Side-chain choices for a nanobody against a Rhizobiaceae ABM domain protein

Our target is an ABM domain-containing protein from Rhizobiaceae: MTTNTILEIAVCTVTDKPAAEEARRAAMAAVKTYPGFVSWRPLTSMDQRDMIADLVEWADKQSAEAAAAKVQADPAFAPYMAAITGVTLMQHFETQDTIRDNG

Our starting binder is a nanobody of 120 residues: EVQLVESGGGLVQPGGSLTLSCAASGFTKPPYLIAWYRQAPGKKRELVAGVIVTGSTFYMDSVKGRFTISRDNAKNSVYLQMNSLRAEDTAVYYCAALVPISPIPMEKYWGQGTLVTVSS

Co-folded model of the target and the binder:
Amino acid sequence: MTTNTILEIAVCTVTDKPAAEEARRAAMAAVKTYPGFVSWRPLTSMDQRDMIADLVEWADKQSAEAAAAKVQADPAFAPYMAAITGVTLMQHFETQDTIRDNG
Amino acid sequence: EVQLVESGGGLVQPGGSLTLSCAASGFTKPPYLIAWYRQAPGKKRELVAGVIVTGSTFYMDSVKGRFTISRDNAKNSVYLQMNSLRAEDTAVYYCAALVPISPIPMEKYWGQGTLVTVSS
Repeated sequence: MTTNTILEIAVCTVTDKPAAEEARRAAMAAVKTYPGFVSWRPLTSMDQRDMIADLVEWADKQSAEAAAAKVQADPAFAPYMAAITGVTLMQHFETQDTIRDNG
Repeated sequence: EVQLVESGGGLVQPGGSLTLSCAASGFTKPPYLIAWYRQAPGKKRELVAGVIVTGSTFYMDSVKGRFTISRDNAKNSVYLQMNSLRAEDTAVYYCAALVPISPIPMEKYWGQGTLVTVSS
């Protein structure tokens, strides 16, 4: 039985992409222990030097809300947040049916 | 209304010291992160130091050992003690407050800046 997860999609700009990606890895390591965490897919733009994206998946809305509160006490996210210069998109989505490649 | 007000900038000789202050108002809870950035003429704004609501700090390498950031949550204020100042520290210094909505991303609020000039 498939449950509908919550997917956070963020598209951001950074000044120093290598430094931002290093800071992101520290944040990803910390988030692995958060209740209801499913996955974090870090992305980099193929076309724009200063653009990155994050796809962060949570088991449900309650887990996502609890994670936002827990981050308040967690220093691991601060260097990554400080590296972001702008936010182009940030939205939360409920996942829908998935079609998979059987090959 | 959210506001950040920097103060404490001025003219100082090389080797001198200054303390910058950032007063935050209009937040219903203390912001997760308050950080200092600086922008020299013709250059991009760069991160200097930051402090989270629980007191943990971080610094860029060029200021480690010379600058100290501290935070008073009761006053919603953050201070940057700058020692051993050099000519390359000349810049407009900005504070920013970052409020997470989720692990990523966040809302970022900026002050208007305070000028620090290091010159003989």

Let us begin with the site, numbering each chain sequentially rather than by an antibody scheme. Much of it is a largely helical stretch of the target, from A67 to A82. Beside this lie strand residues, including hydrophobic W40, V56, W58 and M90 and acidic E8 and D54.

The nanobody's CDR1 and CDR2 loops, helped by its framework, meet the helical stretch around target P75, A78 and A82. CDR3 touches that stretch too and reaches across to the strands. Every structure and effect we discuss is a prediction, and none rests on a binding measurement. We compare each mutant with the incumbent, the best design so far, from which it is made.

1. We start with P103→F in CDR3, which comes out ahead in the prediction. Proline touches target W58, V71 and F77. Phenylalanine keeps those partners and also reaches V31, Y34, W40, V56 and A67, while the backbone of binder I104 gains a hydrogen bond to target E8. The likely explanation is that the ring fills a hydrophobic pocket between helices and strands that proline only partly occupies. F103 is carried forward.

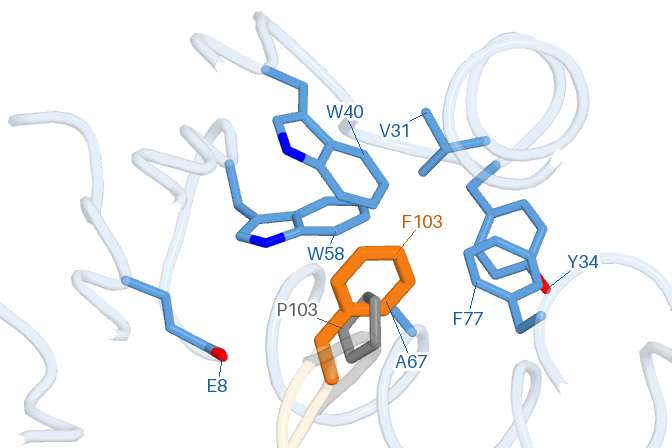
P103→F, with the old side chain gray, the new one orange, and target E8, V31, Y34, W40, W58, A67 and F77 blue. In every panel, a dashed line is a polar contact in that particular model; a bond that most other predictions lack is treated as absent in the text.

2. M106→F, further along CDR3, ranks worse. Both side chains lie against target M81, and the ring finds no additional partner. A flexible methionine may fit this surface more comfortably, but the contacts alone do not explain the loss.

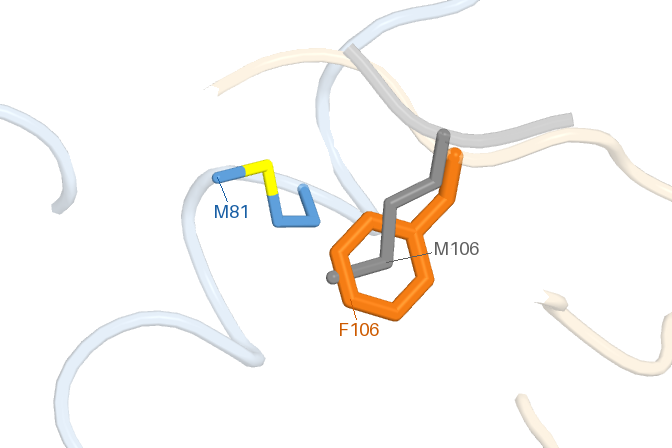
M106→F beside target M81.

3. In CDR1, L33→F is predicted to be strongly deleterious. Leucine rests against target A78 and A82, whereas the phenylalanine mutant cannot be placed on the target with any confidence, so we have no new contacts to read. Alanines allow a close approach to a helix, and there may simply be no room for a ring.

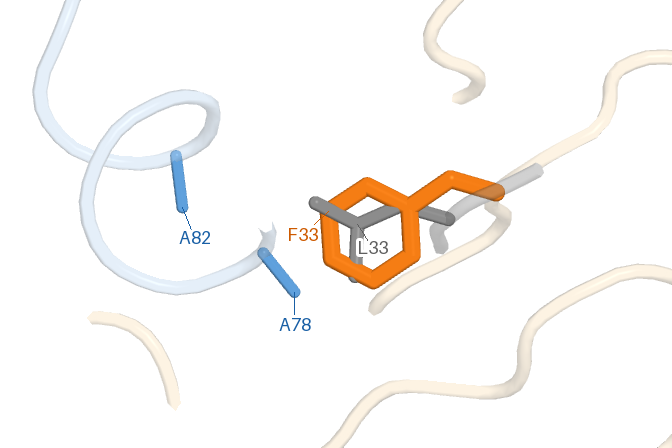
L33→F with target A78 and A82.

4. K29→H, also in CDR1, is predicted to be neutral. Lysine only grazes target Q72 in this incumbent, and histidine makes no lasting contact. The position appears peripheral, with little to lose in the exchange, and K29 stays.

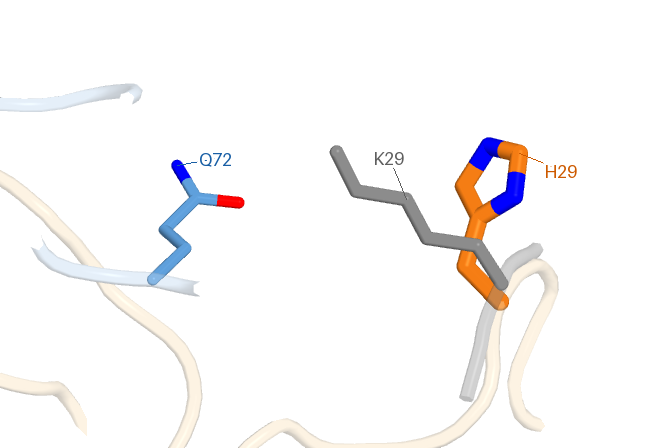
K29→H near target Q72.

5. Back in CDR3, F103→S is inferior by the score. Serine gives up the ring's hydrophobic partners and touches only target A68. Its neighbours suffer too: binder S102 and I104 lose their hydrogen bonds to target E8, and I104 leaves target A10. This suggests that filling the pocket also helps hold the loop against the strands.

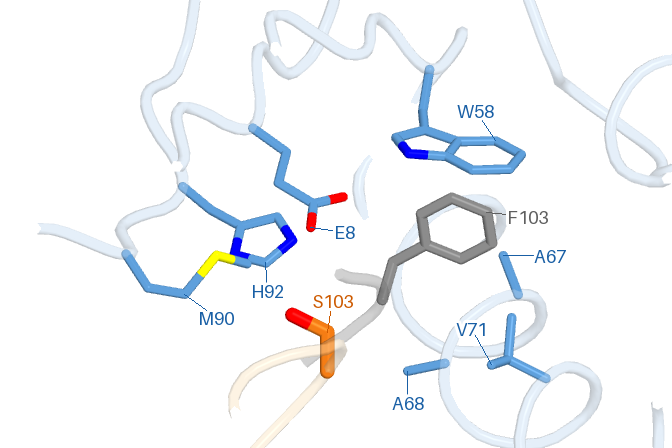
F103→S among target E8, W58, A67, A68, V71, M90 and H92.

6. L98→I, near the base of CDR3, ranks better. Leucine touches target M81 and A82, and isoleucine only A82. But look at the surroundings: binder Y32 and P100 now reach target M81, and binder M106 reaches target I84, although binder I104 loses target D54 and V56. Moving the side chain's branch point may let the neighbours settle around M81. This mutant becomes the incumbent.

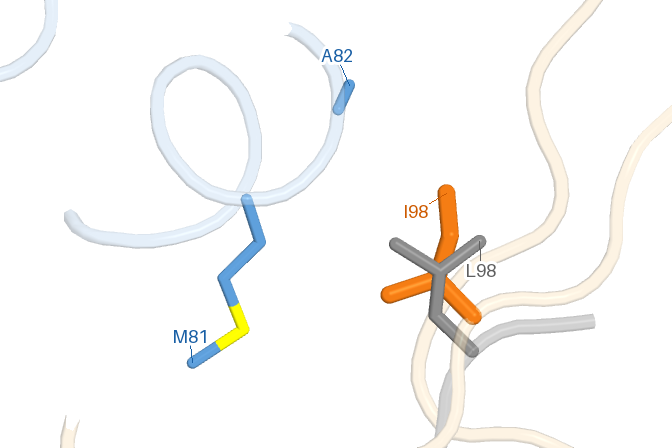
L98→I with target M81 and A82.

7. With Y32→V in CDR1, the design comes out far behind in the prediction. Tyrosine lies against target Q72, A78 and M81 and hydrogen-bonds to the backbone of D74 and A78. Valine still touches Q72 and M81, but loses A78 and has no hydroxyl to offer. The bond from binder S102 to target E8 also disappears. Tyrosine's combination of reach and a polar tip seems to matter here.

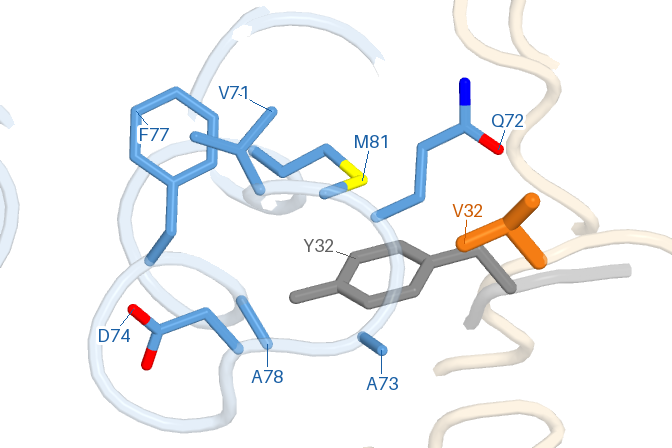
Y32→V with target residues including Q72, D74, A78 and M81.

8. K108→V, toward the end of CDR3, is predicted to be deleterious. Lysine hydrogen-bonds to the backbone of target A82 and I84, while valine has no persistent partner. Carbonyls at the end of a helix are good acceptors for an amino group, which a short hydrocarbon side chain cannot supply. That probably accounts for the loss.

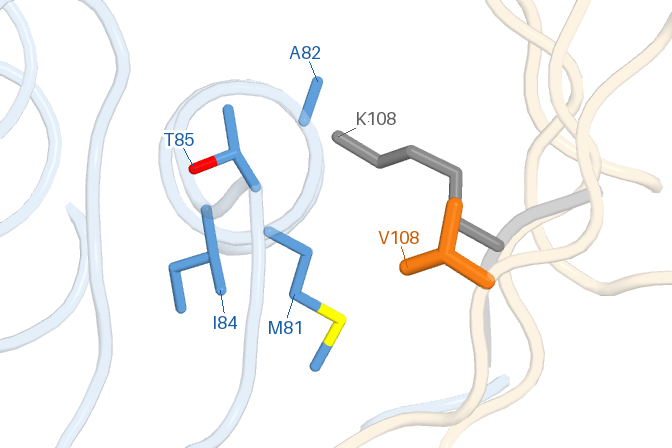
K108→V near target M81, A82, I84 and T85.

9. Turning to CDR2, V53→Q ranks worse. Valine only brushes target Q72, and glutamine forms a hydrogen bond to its backbone. Meanwhile, binder P100, I104 and M106 lose their respective contacts with target M81, Y80 and I84. A new hydrogen bond, which must compete with water, apparently does not repay the packing lost in CDR3.

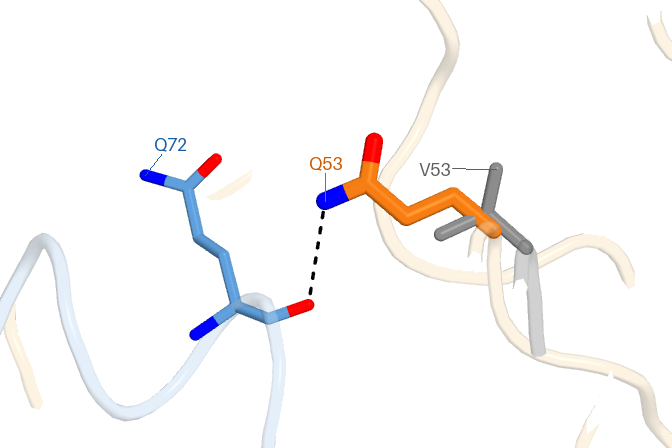
V53→Q beside target Q72.

10. P105→T in CDR3 is superior by the score. Proline contacts target A10, V87 and M90 on the strands, and threonine keeps just V87 and M90, so the contacts offer no clear reason for the gain. One possibility is that removing the proline ring lets the loop adopt a more relaxed backbone. T105 joins F103 and I98 in the incumbent.

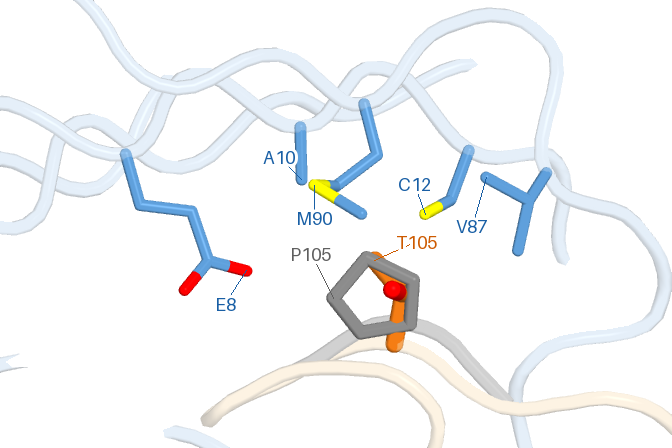
P105→T with target E8, A10, C12, V87 and M90.

11. The CDR2 mutation S56→V comes out about level in the prediction. Serine and valine both sit against target P75. The extra hydrocarbon finds nothing new to cover, and the hydroxyl seems dispensable. The incumbent keeps its serine.

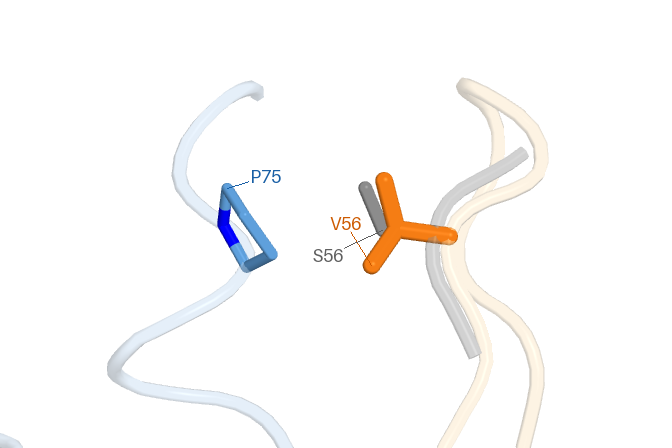
S56→V beside target P75.

12. I104→L in CDR3 comes out behind. Isoleucine touches target W40, D54 and Y80, and its backbone hydrogen-bonds to E8. Leucine retains W40 and D54 but loses the rest, and the backbone of binder F103 also lets go of target E8. Since the side chains are isomers, we can infer that shape matters, perhaps by positioning the loop's backbone.

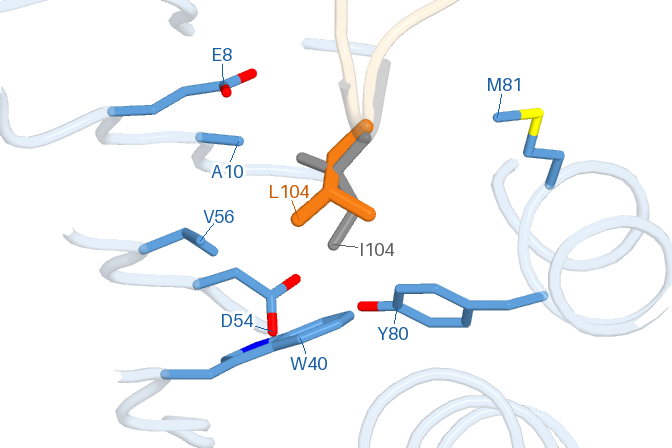
I104→L with target residues including E8, W40, D54 and Y80.

13. Next door, F103→Y ranks far worse. Of phenylalanine's partners, tyrosine keeps target W40 and F77. It now touches Y80 and D54, hydrogen-bonding to the latter, and loses the backbone bond to E8. The pose shifts, and despite some new contacts elsewhere, binder Y32 loses its hold on target A78. Presumably the hydrophobic pocket cannot accommodate the hydroxyl, and finding it a polar partner disturbs the wider interface.

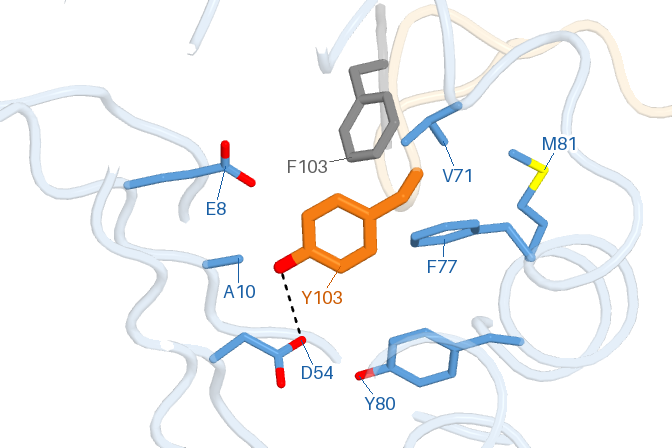
F103→Y, with the old binder overlaid on the new pose, among target E8, A10, D54, V71, F77, Y80 and M81.

14. We meet K108→V again, now alongside T105, and it is inferior by the score. Lysine's packing against target A82 and its bonds to the backbone of A82 and I84 vanish, with no steady valine contact to replace them. Binder L33 also loses target A82. The preference for lysine thus holds in both backgrounds.

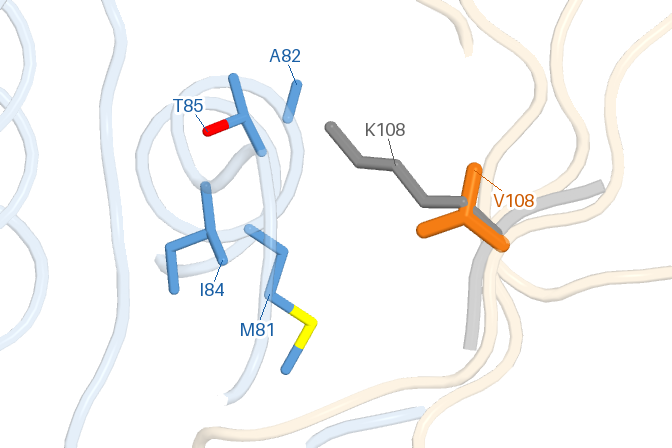
K108→V in the T105 background, near target M81, A82, I84 and T85.

15. For Y32→I in CDR1, the predicted effect is severely deleterious. Isoleucine retains target Q72, but loses the packing with A78 and M81 and the bonds to the backbone of D74 and A78. Binder K29 also loses the hydrogen bond it makes to target Q72 in this incumbent. As with valine, a branched aliphatic group seems a poor substitute for the ring and hydroxyl.

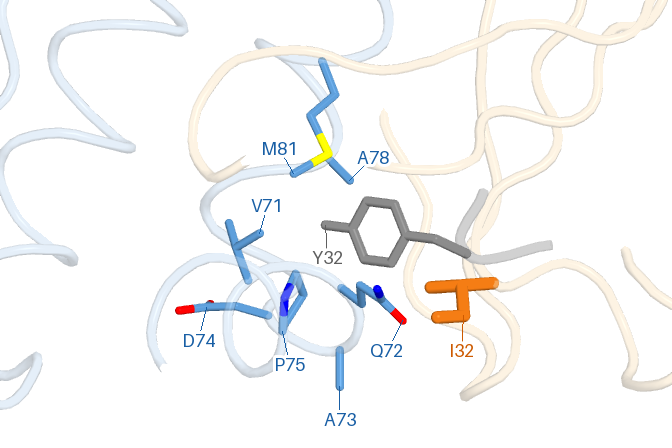
Y32→I with target residues including Q72, D74, A78 and M81.

16. I52→V in CDR2 ranks about the same as the incumbent. The shorter side chain still reaches target P75, and binder Y32 picks up packing against target D74. Isoleucine's extra carbon appears to contribute little, but with no clear gain, I52 remains.

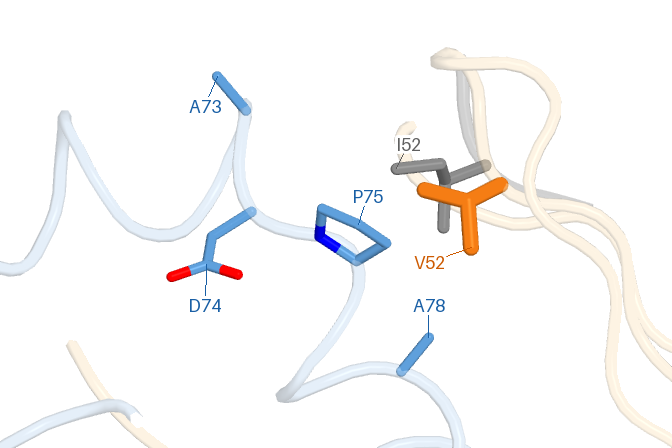
I52→V near target A73, D74, P75 and A78.

17. F103→T in CDR3 comes out behind in the prediction. Threonine keeps much of the pocket lining, namely target V31, Y34, W58, A67, V71 and F77. It falls short of W40 and V56, however, and the backbone bond to E8 is gone. Touching the walls of a pocket is probably worth less than filling it, and burying a hydroxyl may add to the cost.

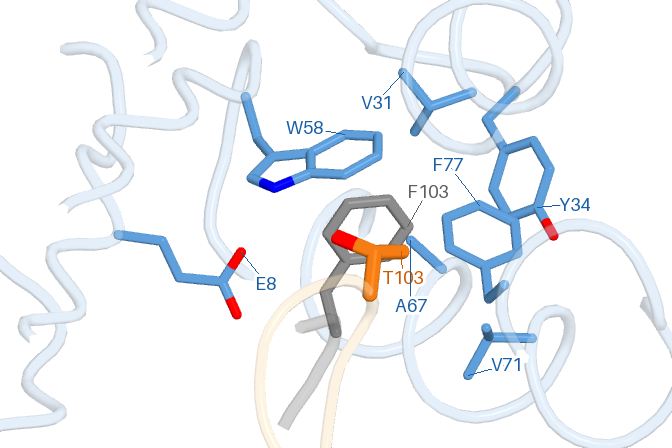
F103→T among target E8, V31, Y34, W58, A67, V71 and F77.

18. P100→G, also in CDR3, is far inferior by the score. Proline rests against target Q72 and M81, whereas glycine hardly reaches Q72. Binder K29, I98 and F103 also lose their respective interactions with target Q72, A82 and Y34. Glycine both removes packing surface and frees the backbone, and either effect could contribute.

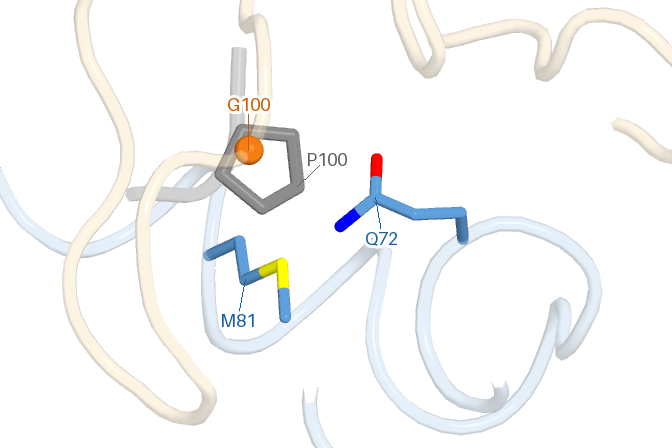
P100→G with target Q72 and M81.

That leaves P103→F + L98→I + P105→T as the best design overall. It ranks far better than the start, and its interface is predicted with confidence.

Here is its sequence: EVQLVESGGGLVQPGGSLTLSCAASGFTKPPYLIAWYRQAPGKKRELVAGVIVTGSTFYMDSVKGRFTISRDNAKNSVYLQMNSLRAEDTAVYYCAAIVPISFITMEKYWGQGTLVTVSS

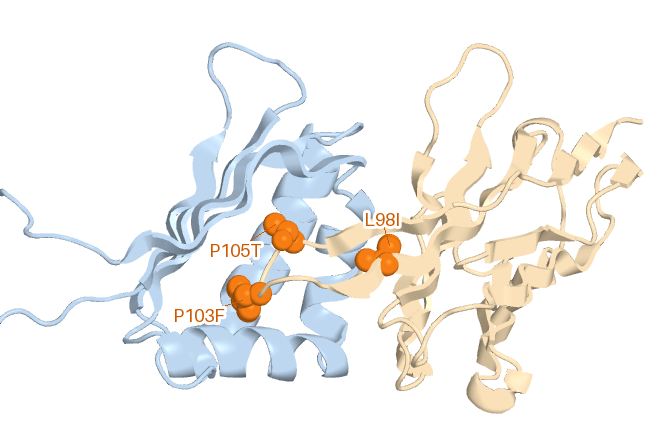
The final complex, with the target pale blue, the binder pale orange, and side chains that differ from the start shown as orange spheres.

So what does this target want from a binder? The predictions favor phenylalanine at binder position 103, filling the hydrophobic pocket around target W40, W58 and F77. Around it, binder S102 and the backbone of F103 and I104 hydrogen-bond to target E8, with isoleucine preferred to leucine at 104. Along the helical stretch, they favor binder Y32 and K108, long side chains whose polar tips reach the target's backbone.

The supporting positions appear to depend on shape. In the binder, the predictions prefer isoleucine to leucine at 98, threonine to proline at 105, and proline to glycine at 100, so each proline needs judging in its own setting. Leucine suits 33 and methionine suits 106, while positions 29, 52 and 56 tolerate the substitutions tried.

For predicted binding, the things to avoid in the binder are phenylalanine at 33 or 106, glutamine at 53, valine at 108, and a small or hydroxyl-bearing residue at 103. Valine or isoleucine at 32 and glycine at 100 are also heavily disfavored. And since a mutant can gain a hydrogen bond and still rank worse, weigh each new contact against what the rest of the interface gives up.